# Reshaping a minibinder against a cupin domain-containing protein

Our target was a cupin domain-containing protein from Rubrobacteraceae.

Target sequence: MRGGEREKEPEEYRFEDDGSIPNNPTLPLLVYQQAIAGSDLDSSRCKELLSGNGWGGAWVDGVFPYHHYHSNAHEVLCVIDGSASITFGGPEGETVEIEAGDVVIIPAGVGHCNKGSNSGFSVVGAYPRGQENYDLRTGEEGERPGVLENISNVAPPETDPLFGEEGPLLRRWAG

Starting minibinder: QNEDFRRRFEELEEEMRESPVDTEAEYRRLARAFIDFMKEASEEAREGNDFALEMARRARRAFFRLYRRYQRRIAALQ

In silico complex, binder last:
């Protein structure tokens, strides 16, 4: 079947506003399965890769175990160790199993919540240039309508966090 | 101001040290306090306050220390 090397397409998830978690009405969440080679499953090398592709403000830790979102920034999570069940899109969203080597690109507004992870679970989180001072929102009533305006105004990334000037993010978020 | 963020973070860390975090109710209360602090510090950081940005990052790390401590607690009850 395969005559040459083909880029694996990411899994795509779309989430509607659930009344508490706004999600993103236009941009899909993307999951790149096993997109980071084992030799790069190291926080320093992962940060270098992301920084080289214009995604910065990096940190290393887990994913919060409550539903949260960022209204003013897109986010990439690179799983560098362990595994987790993460619910995206708010309490009624989709629970996705992710593991070391997976990369998740989360549009501004899309909820995420760690529902369970092993003790080794670790991610590198990063943001497009200009979005490193992201907010933290939990879906409370007083956040609206401001968070909706923020989400609609978040600039698209100039580059894919893994593939730079070419890659699935740029195609899938182009409309 | 920055002194206010420092004082509030120090008080929150002290509260975490003094609490045994023996129950889900205690965990949820402290976790919410760290979340609320992070929200406030993140808003101030967005206005260019680098000290508030550092406070938000410290609070994030403290939150995960609390979370892991609680996870070990509930695992031991199994």
């Amino acid at each position: 079947m395969r005559g040459g090397e083909r880029e694996k397409e990411p899994e795509e998830y779309r989430f509607e506003d659930d009344g508490s978690i706004p999600n993103n009405p236009t941009l899909p969440l993307l999951v790149y399965q096993q997109a980071i080679a084992g030799s790069d499953l190291d926080s320093s090398r992962c940060k270098e890769l992301l920084s080289g592709n214009g995604w910065g403000g990096a940190w290393v830790d887990g994913v919060f175990p409550y539903h949260h979102y960022h209204s003013n920034a897109h986010e990439v999570l690179c799983v560098i160790d362990g595994s987790a069940s993460i619910t995206f899109g708010g309490p009624e969203g989709e629970t996705v199993e992710i593991e070391a080597g997976d990369v998740v690109i989360i549009p501004a507004g899309v909820g995420h919540c760690n529902k369970g992870s092993n003790s080794g679970f670790s991610v590198v989180g990063a943001y497009p240039r200009g979005q490193e001072n992201y907010d933290l929102r939990t879906g409370e009533e007083g956040e609206r309508p401001g968070v909706l305006e923020n989400i609609s105004n978040v600039a698209p990334p100039e580059t894919d966090p893994l593939f730079g000037e070419e890659g699935p993010l740029l195609r899938r978020w182009a409309g | 101001q920055n002194e206010d963020f420092r004082r509030r973070f120090e008080e929150l860390e002290e509260e975490m040290r003094e609490s045994p975090v023996d129950t889900e109710a205690e965990y949820r209360r402290l976790a919410r306090a760290f979340i609320d602090f992070m929200k406030e510090a993140s808003e101030e950081a967005r206005e260019g306050n680098d000290f508030a940005l550092e406070m938000a990052r410290r609070a994030r790390r403290a939150f995960f220390r609390l979370y892991r401590r609680y996870q070990r607690r509930i695992a031991a009850l199994q």

All the structures and binding outcomes here were predicted by a model, and none was measured.

## The binder's helices and the target loop around Tyr134

We begin on binder helix 3 with p.Ala56Phe, at an alanine that had no steady contact with the target. The binder bearing this mutation outperformed the starting design in predicted binding and became the reference, the design on which new variants were built and against which they were judged. Phe56 lay against target Tyr134 and Leu136, and binder Arg60 gained a hydrogen bond to that tyrosine. The ring probably bridged a gap that a methyl group could not.

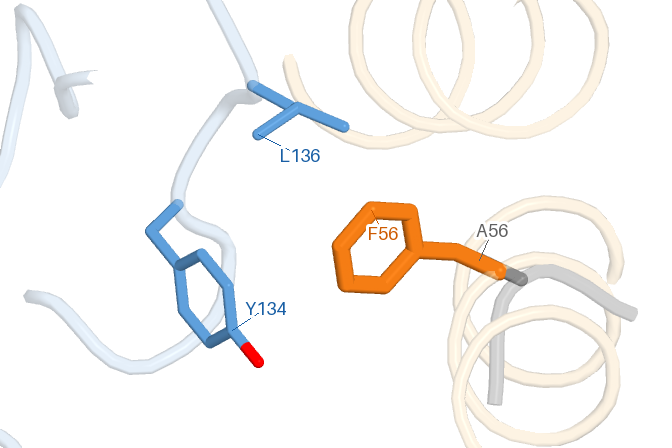
The p.Ala56Phe site, with the old side chain in gray, the new one in orange, and target Tyr134 and Leu136 in blue. Each close-up shows one of several predicted models, with close polar atoms joined by dashes; the text follows the consensus of the predictions, so the two can differ.

Next, p.Arg32Ala on helix 2 came with p.Arg57Ile on helix 3. Binder Arg32 had only grazed target Glu140, and Arg57 had no steady partner on the target. For this variant, the predicted strength of binding shrank, and the reference stayed. Neither new residue made a lasting contact, so the contacts explained little, although losing two positive charges may have mattered.

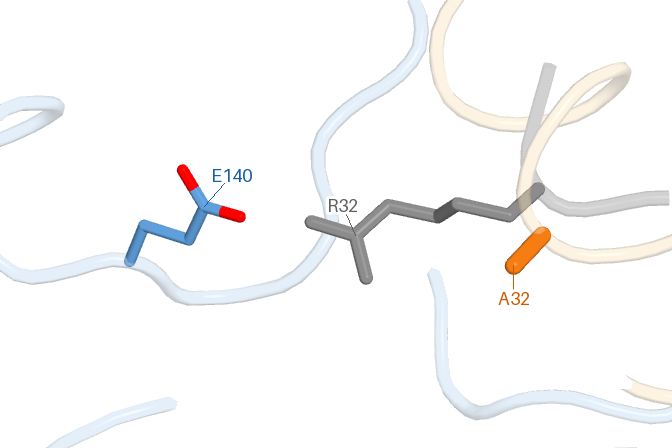
The p.Arg32Ala mutation with target Glu140.

## Helix 3 and the target segment around Asp61

Both chains had a Phe64, so let us keep them apart. The binder's, on helix 3, rested on target Asp61, Gly62, Val63 and Phe64, and p.Phe64Trp enlarged its ring. With the reference as the baseline, this sharply lowered predicted affinity. The model could no longer place the binder with confidence, perhaps because the indole was too large for the site.

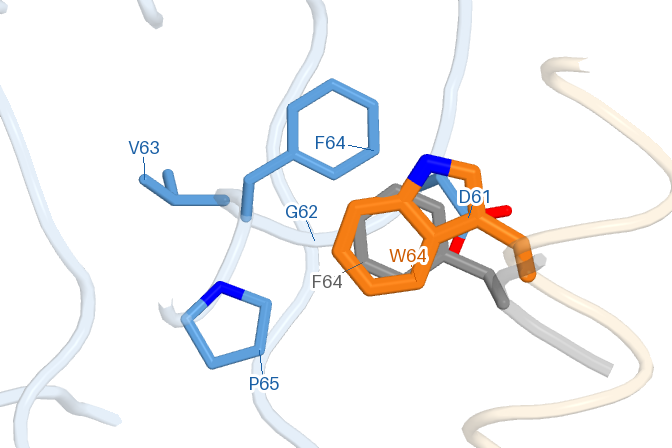
Binder mutation p.Phe64Trp beside target Asp61 through Pro65.

Another variant combined p.Phe64Leu at that site with p.Lys39Met on helix 2. Binder Lys39 had lain along target Leu136 and Thr138, with a hydrogen bond to Thr138 and a salt bridge to Glu140. Introducing the pair was predicted to lower binding greatly, and no reliable complex emerged. Methionine lacks lysine's charged tip and leucine lacks a flat ring, so either loss could have been responsible.

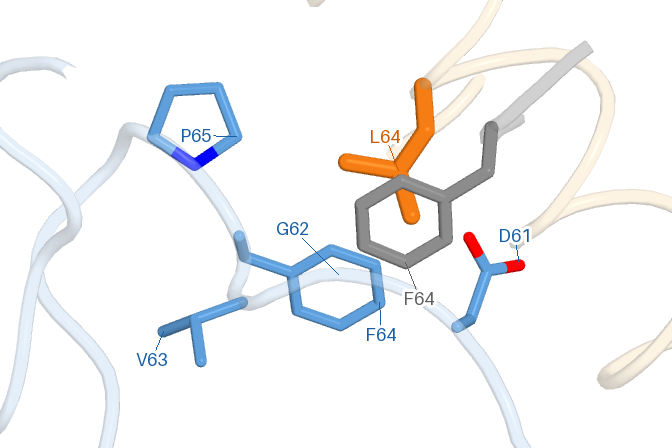
Binder mutation p.Phe64Leu with the target stretch from Asp61 to Pro65.

One turn back along helix 3, p.Arg61Tyr replaced an arginine that just brushed target Asp61. Introducing it into the binder decreased its computed affinity. The tyrosine brushed the same aspartate, so the contacts offered no clear reason. Possibly a positive charge near that acid helped even without a steady salt bridge.

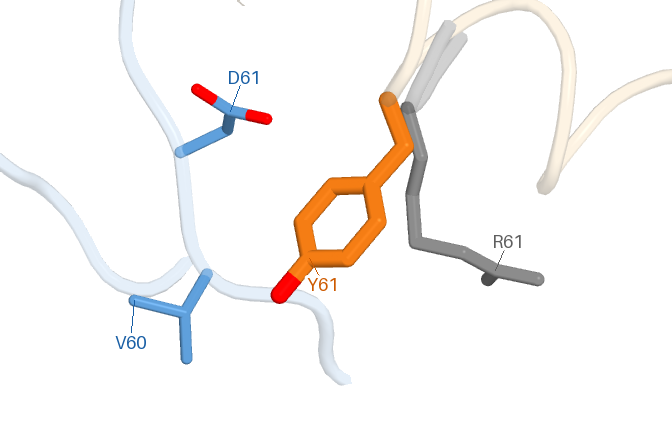
Binder mutation p.Arg61Tyr near target Val60 and Asp61.

Now consider p.Phe56Leu with p.Phe64Gln. The first of these binder rings had covered target Tyr134 and Leu136, and the second target Asp61 through Phe64. The binder bearing both mutations fell far below the reference in predicted binding, and its position on the target was uncertain. Lost aromatic packing was a plausible cause, though this variant could not separate the two sites.

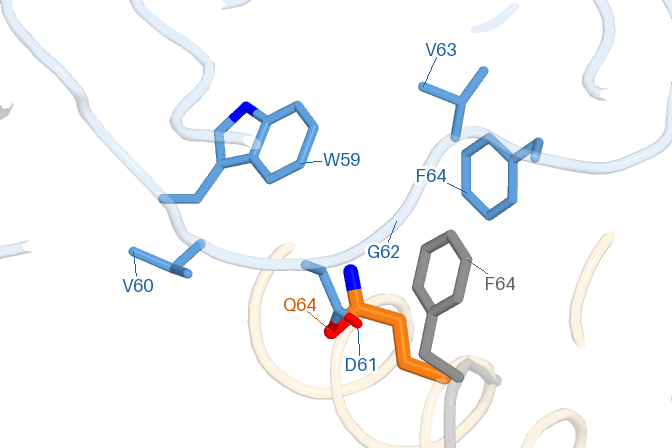
Binder mutation p.Phe64Gln, overlaid on the reference's pose, with target Trp59 through Phe64.

## Around target Phe64, Pro65 and Tyr66

On helix 2, p.Ile35Phe changed a residue that leaned on target Tyr66. For this variant, the predicted strength of binding grew, and it became the reference, now carrying Phe35 and Phe56. The new ring reached target Phe64, Leu136 and Thr138 as well as Tyr66, which suggested that it helped by spanning two target loops.

The rest of the interface shifted too. Binder Arg60 gained a salt bridge to target Asp61, while the binder's Ala45 backbone and Tyr67 gained hydrogen bonds to target Asn133 and Ser117, respectively. In exchange, Tyr67 left target Pro65, and binder Glu43 lost a salt bridge to target Arg137.

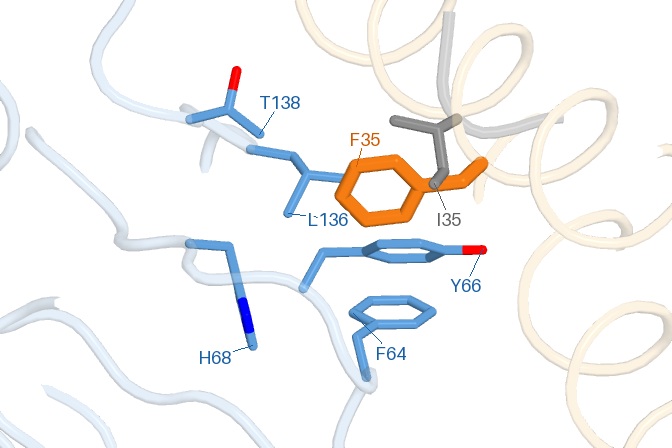
The p.Ile35Phe mutation among target Phe64, Tyr66, His68, Leu136 and Thr138.

Then p.Tyr67Arg replaced the helix 3 tyrosine that was hydrogen-bonded to target Ser117. Against the reference, it kept predicted affinity at about baseline and was not carried forward. Arginine bonded to the same serine, so a different long, polar side chain could apparently do the job.

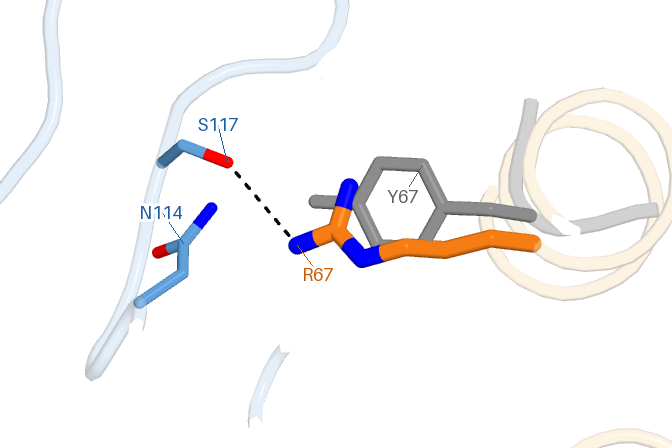
The p.Tyr67Arg mutation with target Asn114 and Ser117.

The pair p.Phe35Gln and p.Tyr67Gly changed both the binder ring between the target loops and the partner of target Ser117. Introducing them lowered modelled binding steeply, and the model found no dependable pose. Losing the Phe35 packing may have been enough, but glycine also tends to destabilize helices, so we cannot assign the blame.

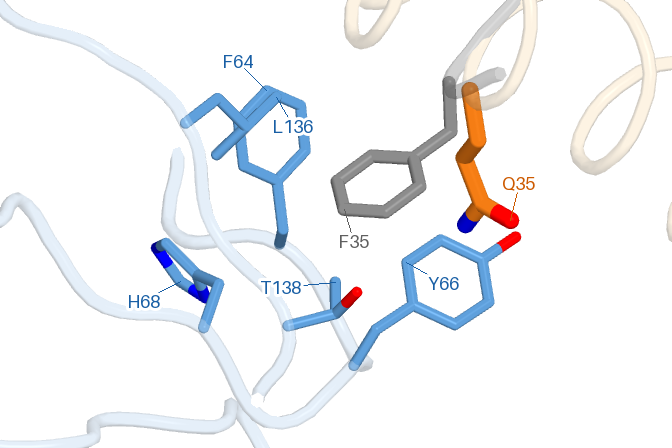
The p.Phe35Gln mutation, overlaid on the reference's pose, with target Phe64, Tyr66, His68, Leu136 and Thr138.

What about p.Phe63Met? This helix 3 phenylalanine had sat against target Phe64, Pro65 and Tyr66. Introducing methionine greatly decreased the binder's predicted affinity. Of those partners it kept only target Phe64. Binder Met38 picked up target Leu136, but binder Arg60 lost its salt bridge and Tyr67 its hydrogen bond. A broad, rigid ring probably seated the helix in a way that a flexible chain could not.

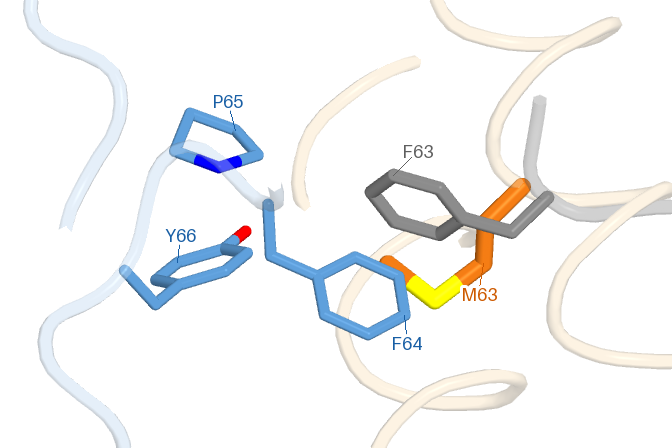
The p.Phe63Met mutation against target Phe64, Pro65 and Tyr66.

## The face of helix 3, from target Asn133 to Asp61

The mutation p.Arg60Tyr altered a binder residue with several roles: it lay on target Trp59, paired with Asp61 and hydrogen-bonded to Tyr134. The binder bearing it was predicted to underperform the reference by a wide margin. With no trustworthy pose to inspect, we can only infer that a stiff ring fitted poorly where a flexible chain with a polar tip had been.

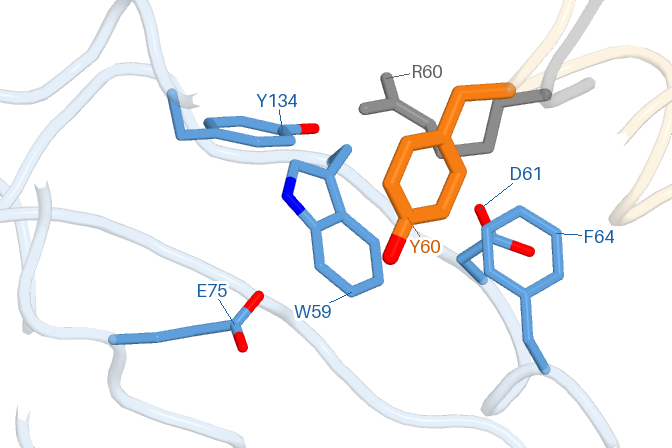
The p.Arg60Tyr mutation with target Trp59, Asp61, Phe64, Glu75 and Tyr134.

Nearer the start of helix 3, p.Leu53His replaced a leucine that scarcely reached target Asn133. For this variant, the computed strength of binding persisted at about the same level, and the reference kept its leucine. Histidine did form a hydrogen bond to that asparagine, but such a bond may gain little when water can satisfy both partners.

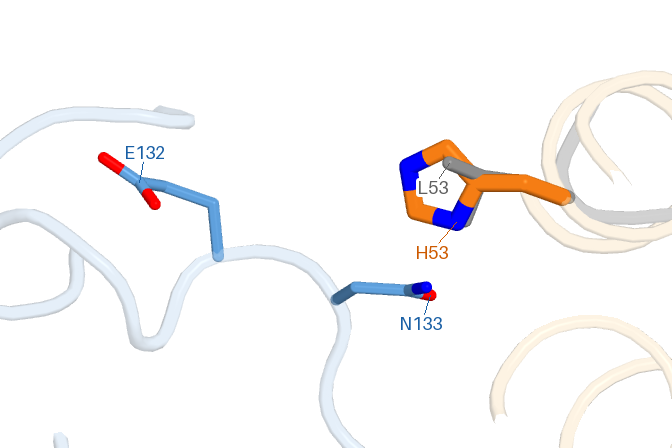
The p.Leu53His mutation near target Glu132 and Asn133.

With p.Phe64Met, we return to the binder ring that rested on target Asp61 through Phe64. Relative to the reference, it lowered expected affinity substantially. Methionine kept the other partners but missed target Val63. Binder Tyr67 regained target Pro65, while the polar links to target Asn133, Asp61 and Ser117 disappeared. Taken with the tryptophan result, this suggested that the site needed phenylalanine's shape as well as its hydrophobicity.

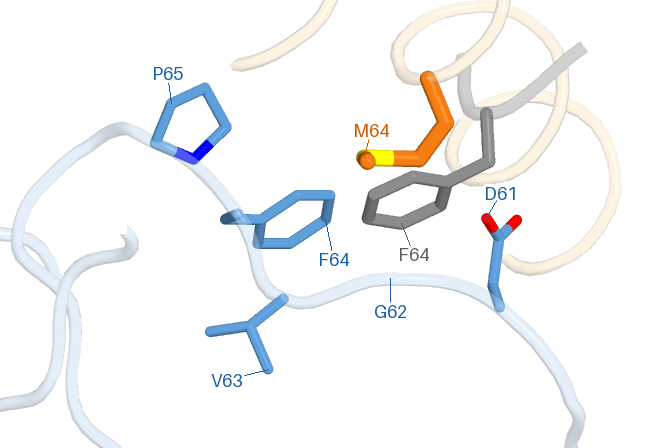
Binder mutation p.Phe64Met alongside target Asp61 through Pro65.

Then p.Phe56Leu appeared alone, at a binder ring that in this reference leaned on target Tyr134. Introducing it was predicted to lower binding severely. Leucine made no steady target contact, and binder Arg60 still touched target Asp61 but lost the salt bridge. Like the original alanine, leucine seemed to lack the reach or the flat face to engage the tyrosine.

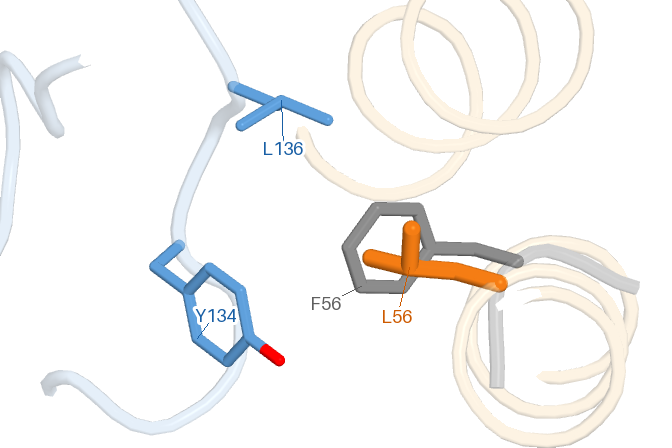
The p.Phe56Leu mutation with target Tyr134 and Leu136.

Next came p.Leu53Phe with p.Arg60Leu, changing the leucine beside target Asn133 and the arginine that engaged target Trp59, Asp61 and Tyr134. Introducing both greatly decreased the binder's modelled affinity. Phe53 settled on target Asn133 and Leu60 on target Phe64, while binder Arg57 took over target Trp59 and Tyr134. Binder Tyr67 traded target Ser117 for Pro65, and binder Ala45 lost its backbone hydrogen bond. The new packing may not have repaid the lost polarity at position 60, though neither mutation was tested alone.

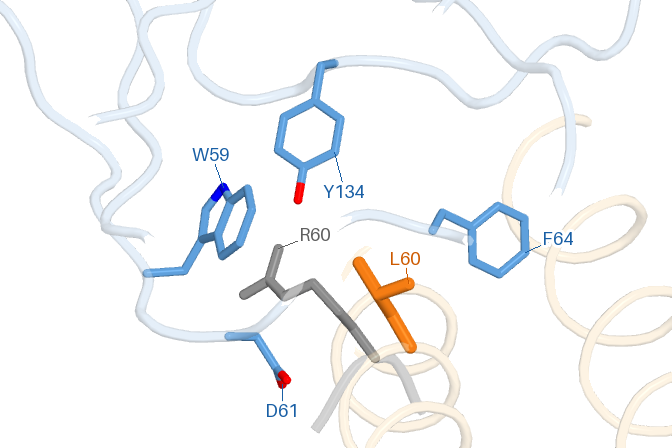
The p.Arg60Leu mutation among target Trp59, Asp61, Phe64 and Tyr134.

## Helix 2 and its neighbors on helix 3

Another variant joined p.Ala31Pro on helix 2 with p.Arg60Gln. Binder Ala31 had skimmed target Tyr66, and Arg60 had the partners we just saw. The binder bearing this pair performed much like the reference in predicted binding, and neither mutation was kept. Pro31 still skimmed the tyrosine, Gln60 only grazed target Trp59, Asp61, Phe64 and Tyr134, and binder Tyr67 again traded target Ser117 for Pro65. Unless proline was compensating, the salt bridge was dispensable, and a flexible polar residue sufficed at position 60.

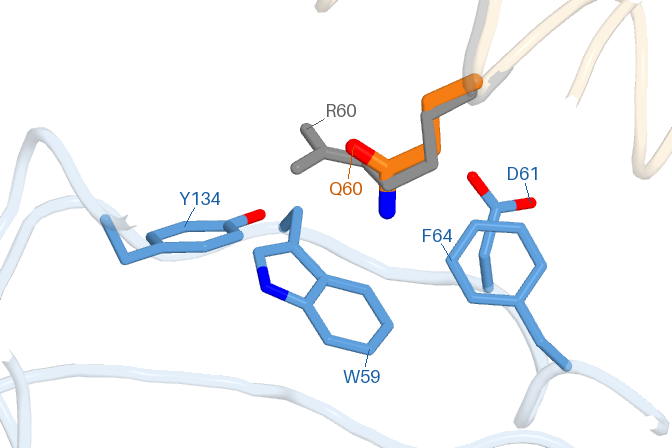
The p.Arg60Gln mutation beside target Trp59, Asp61, Phe64 and Tyr134.

Further along helix 2, p.Met38Leu came with p.Ala41Leu. Binder Met38 had touched target Phe64, while Ala41 had no steady target contact. For this variant, the predicted strength of binding grew, and it became the reference. Leu38 kept the same partner, and Leu41 still had none on the target. Binder Arg60 added packing against target Asp61, and binder Tyr67 gained target Pro65 and a hydrogen bond to Asn114, while the bond from binder Ala45 to target Asn133 was lost. The leucines may have adjusted how the helices sat together, but we cannot credit either separately.

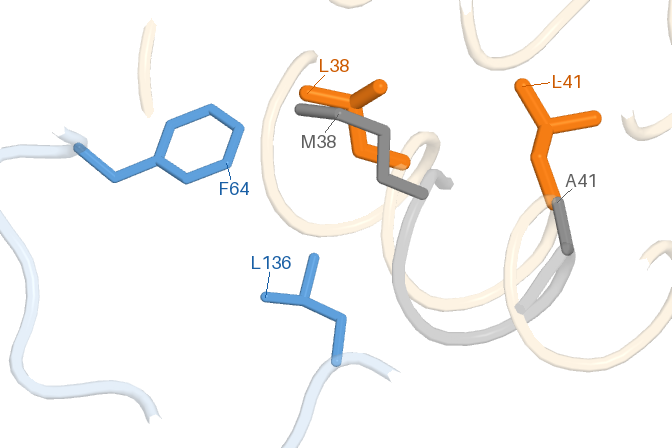
Binder mutations p.Met38Leu and p.Ala41Leu with target Phe64 and Leu136.

## The interface as a whole

That variant was the best overall. It carried p.Ile35Phe, p.Met38Leu, p.Ala41Leu and p.Ala56Phe, had a confidently modelled interface, and was predicted to bind far better than the starting design.

Final sequence: QNEDFRRRFEELEEEMRESPVDTEAEYRRLARAFFDFLKELSEEAREGNDFALEMFRRARRAFFRLYRRYQRRIAALQ

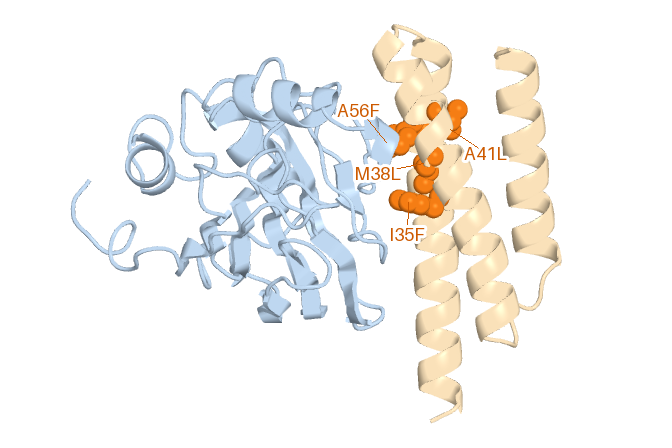
The final complex, with the target in pale blue, the binder in pale orange and the side chains changed from the start as orange spheres.

So what did this target want from a binder? Above all, the predictions favored phenylalanines against its loops. Binder Phe63 and Phe64 covered target Asp61 through Tyr66, and binder Phe35 joined that surface to target Leu136 and Thr138. They also favored phenylalanine over alanine or leucine at binder position 56, although its contact with target Tyr134 was not evident in the final model. Leucines at binder positions 38 and 41 were favored as a pair.

Around that core, the predictions favored a flexible polar side chain at binder position 60, accepted tyrosine or arginine at 67, and accepted leucine or histidine at 53. Binder Arg61 was worth keeping, as perhaps were Arg32, Lys39 and Arg57, which changed only in paired mutations. The changes the predictions argued against most strongly were swapping the core rings for nonaromatic chains, enlarging binder position 64 to tryptophan, and putting tyrosine, or probably leucine, at binder position 60.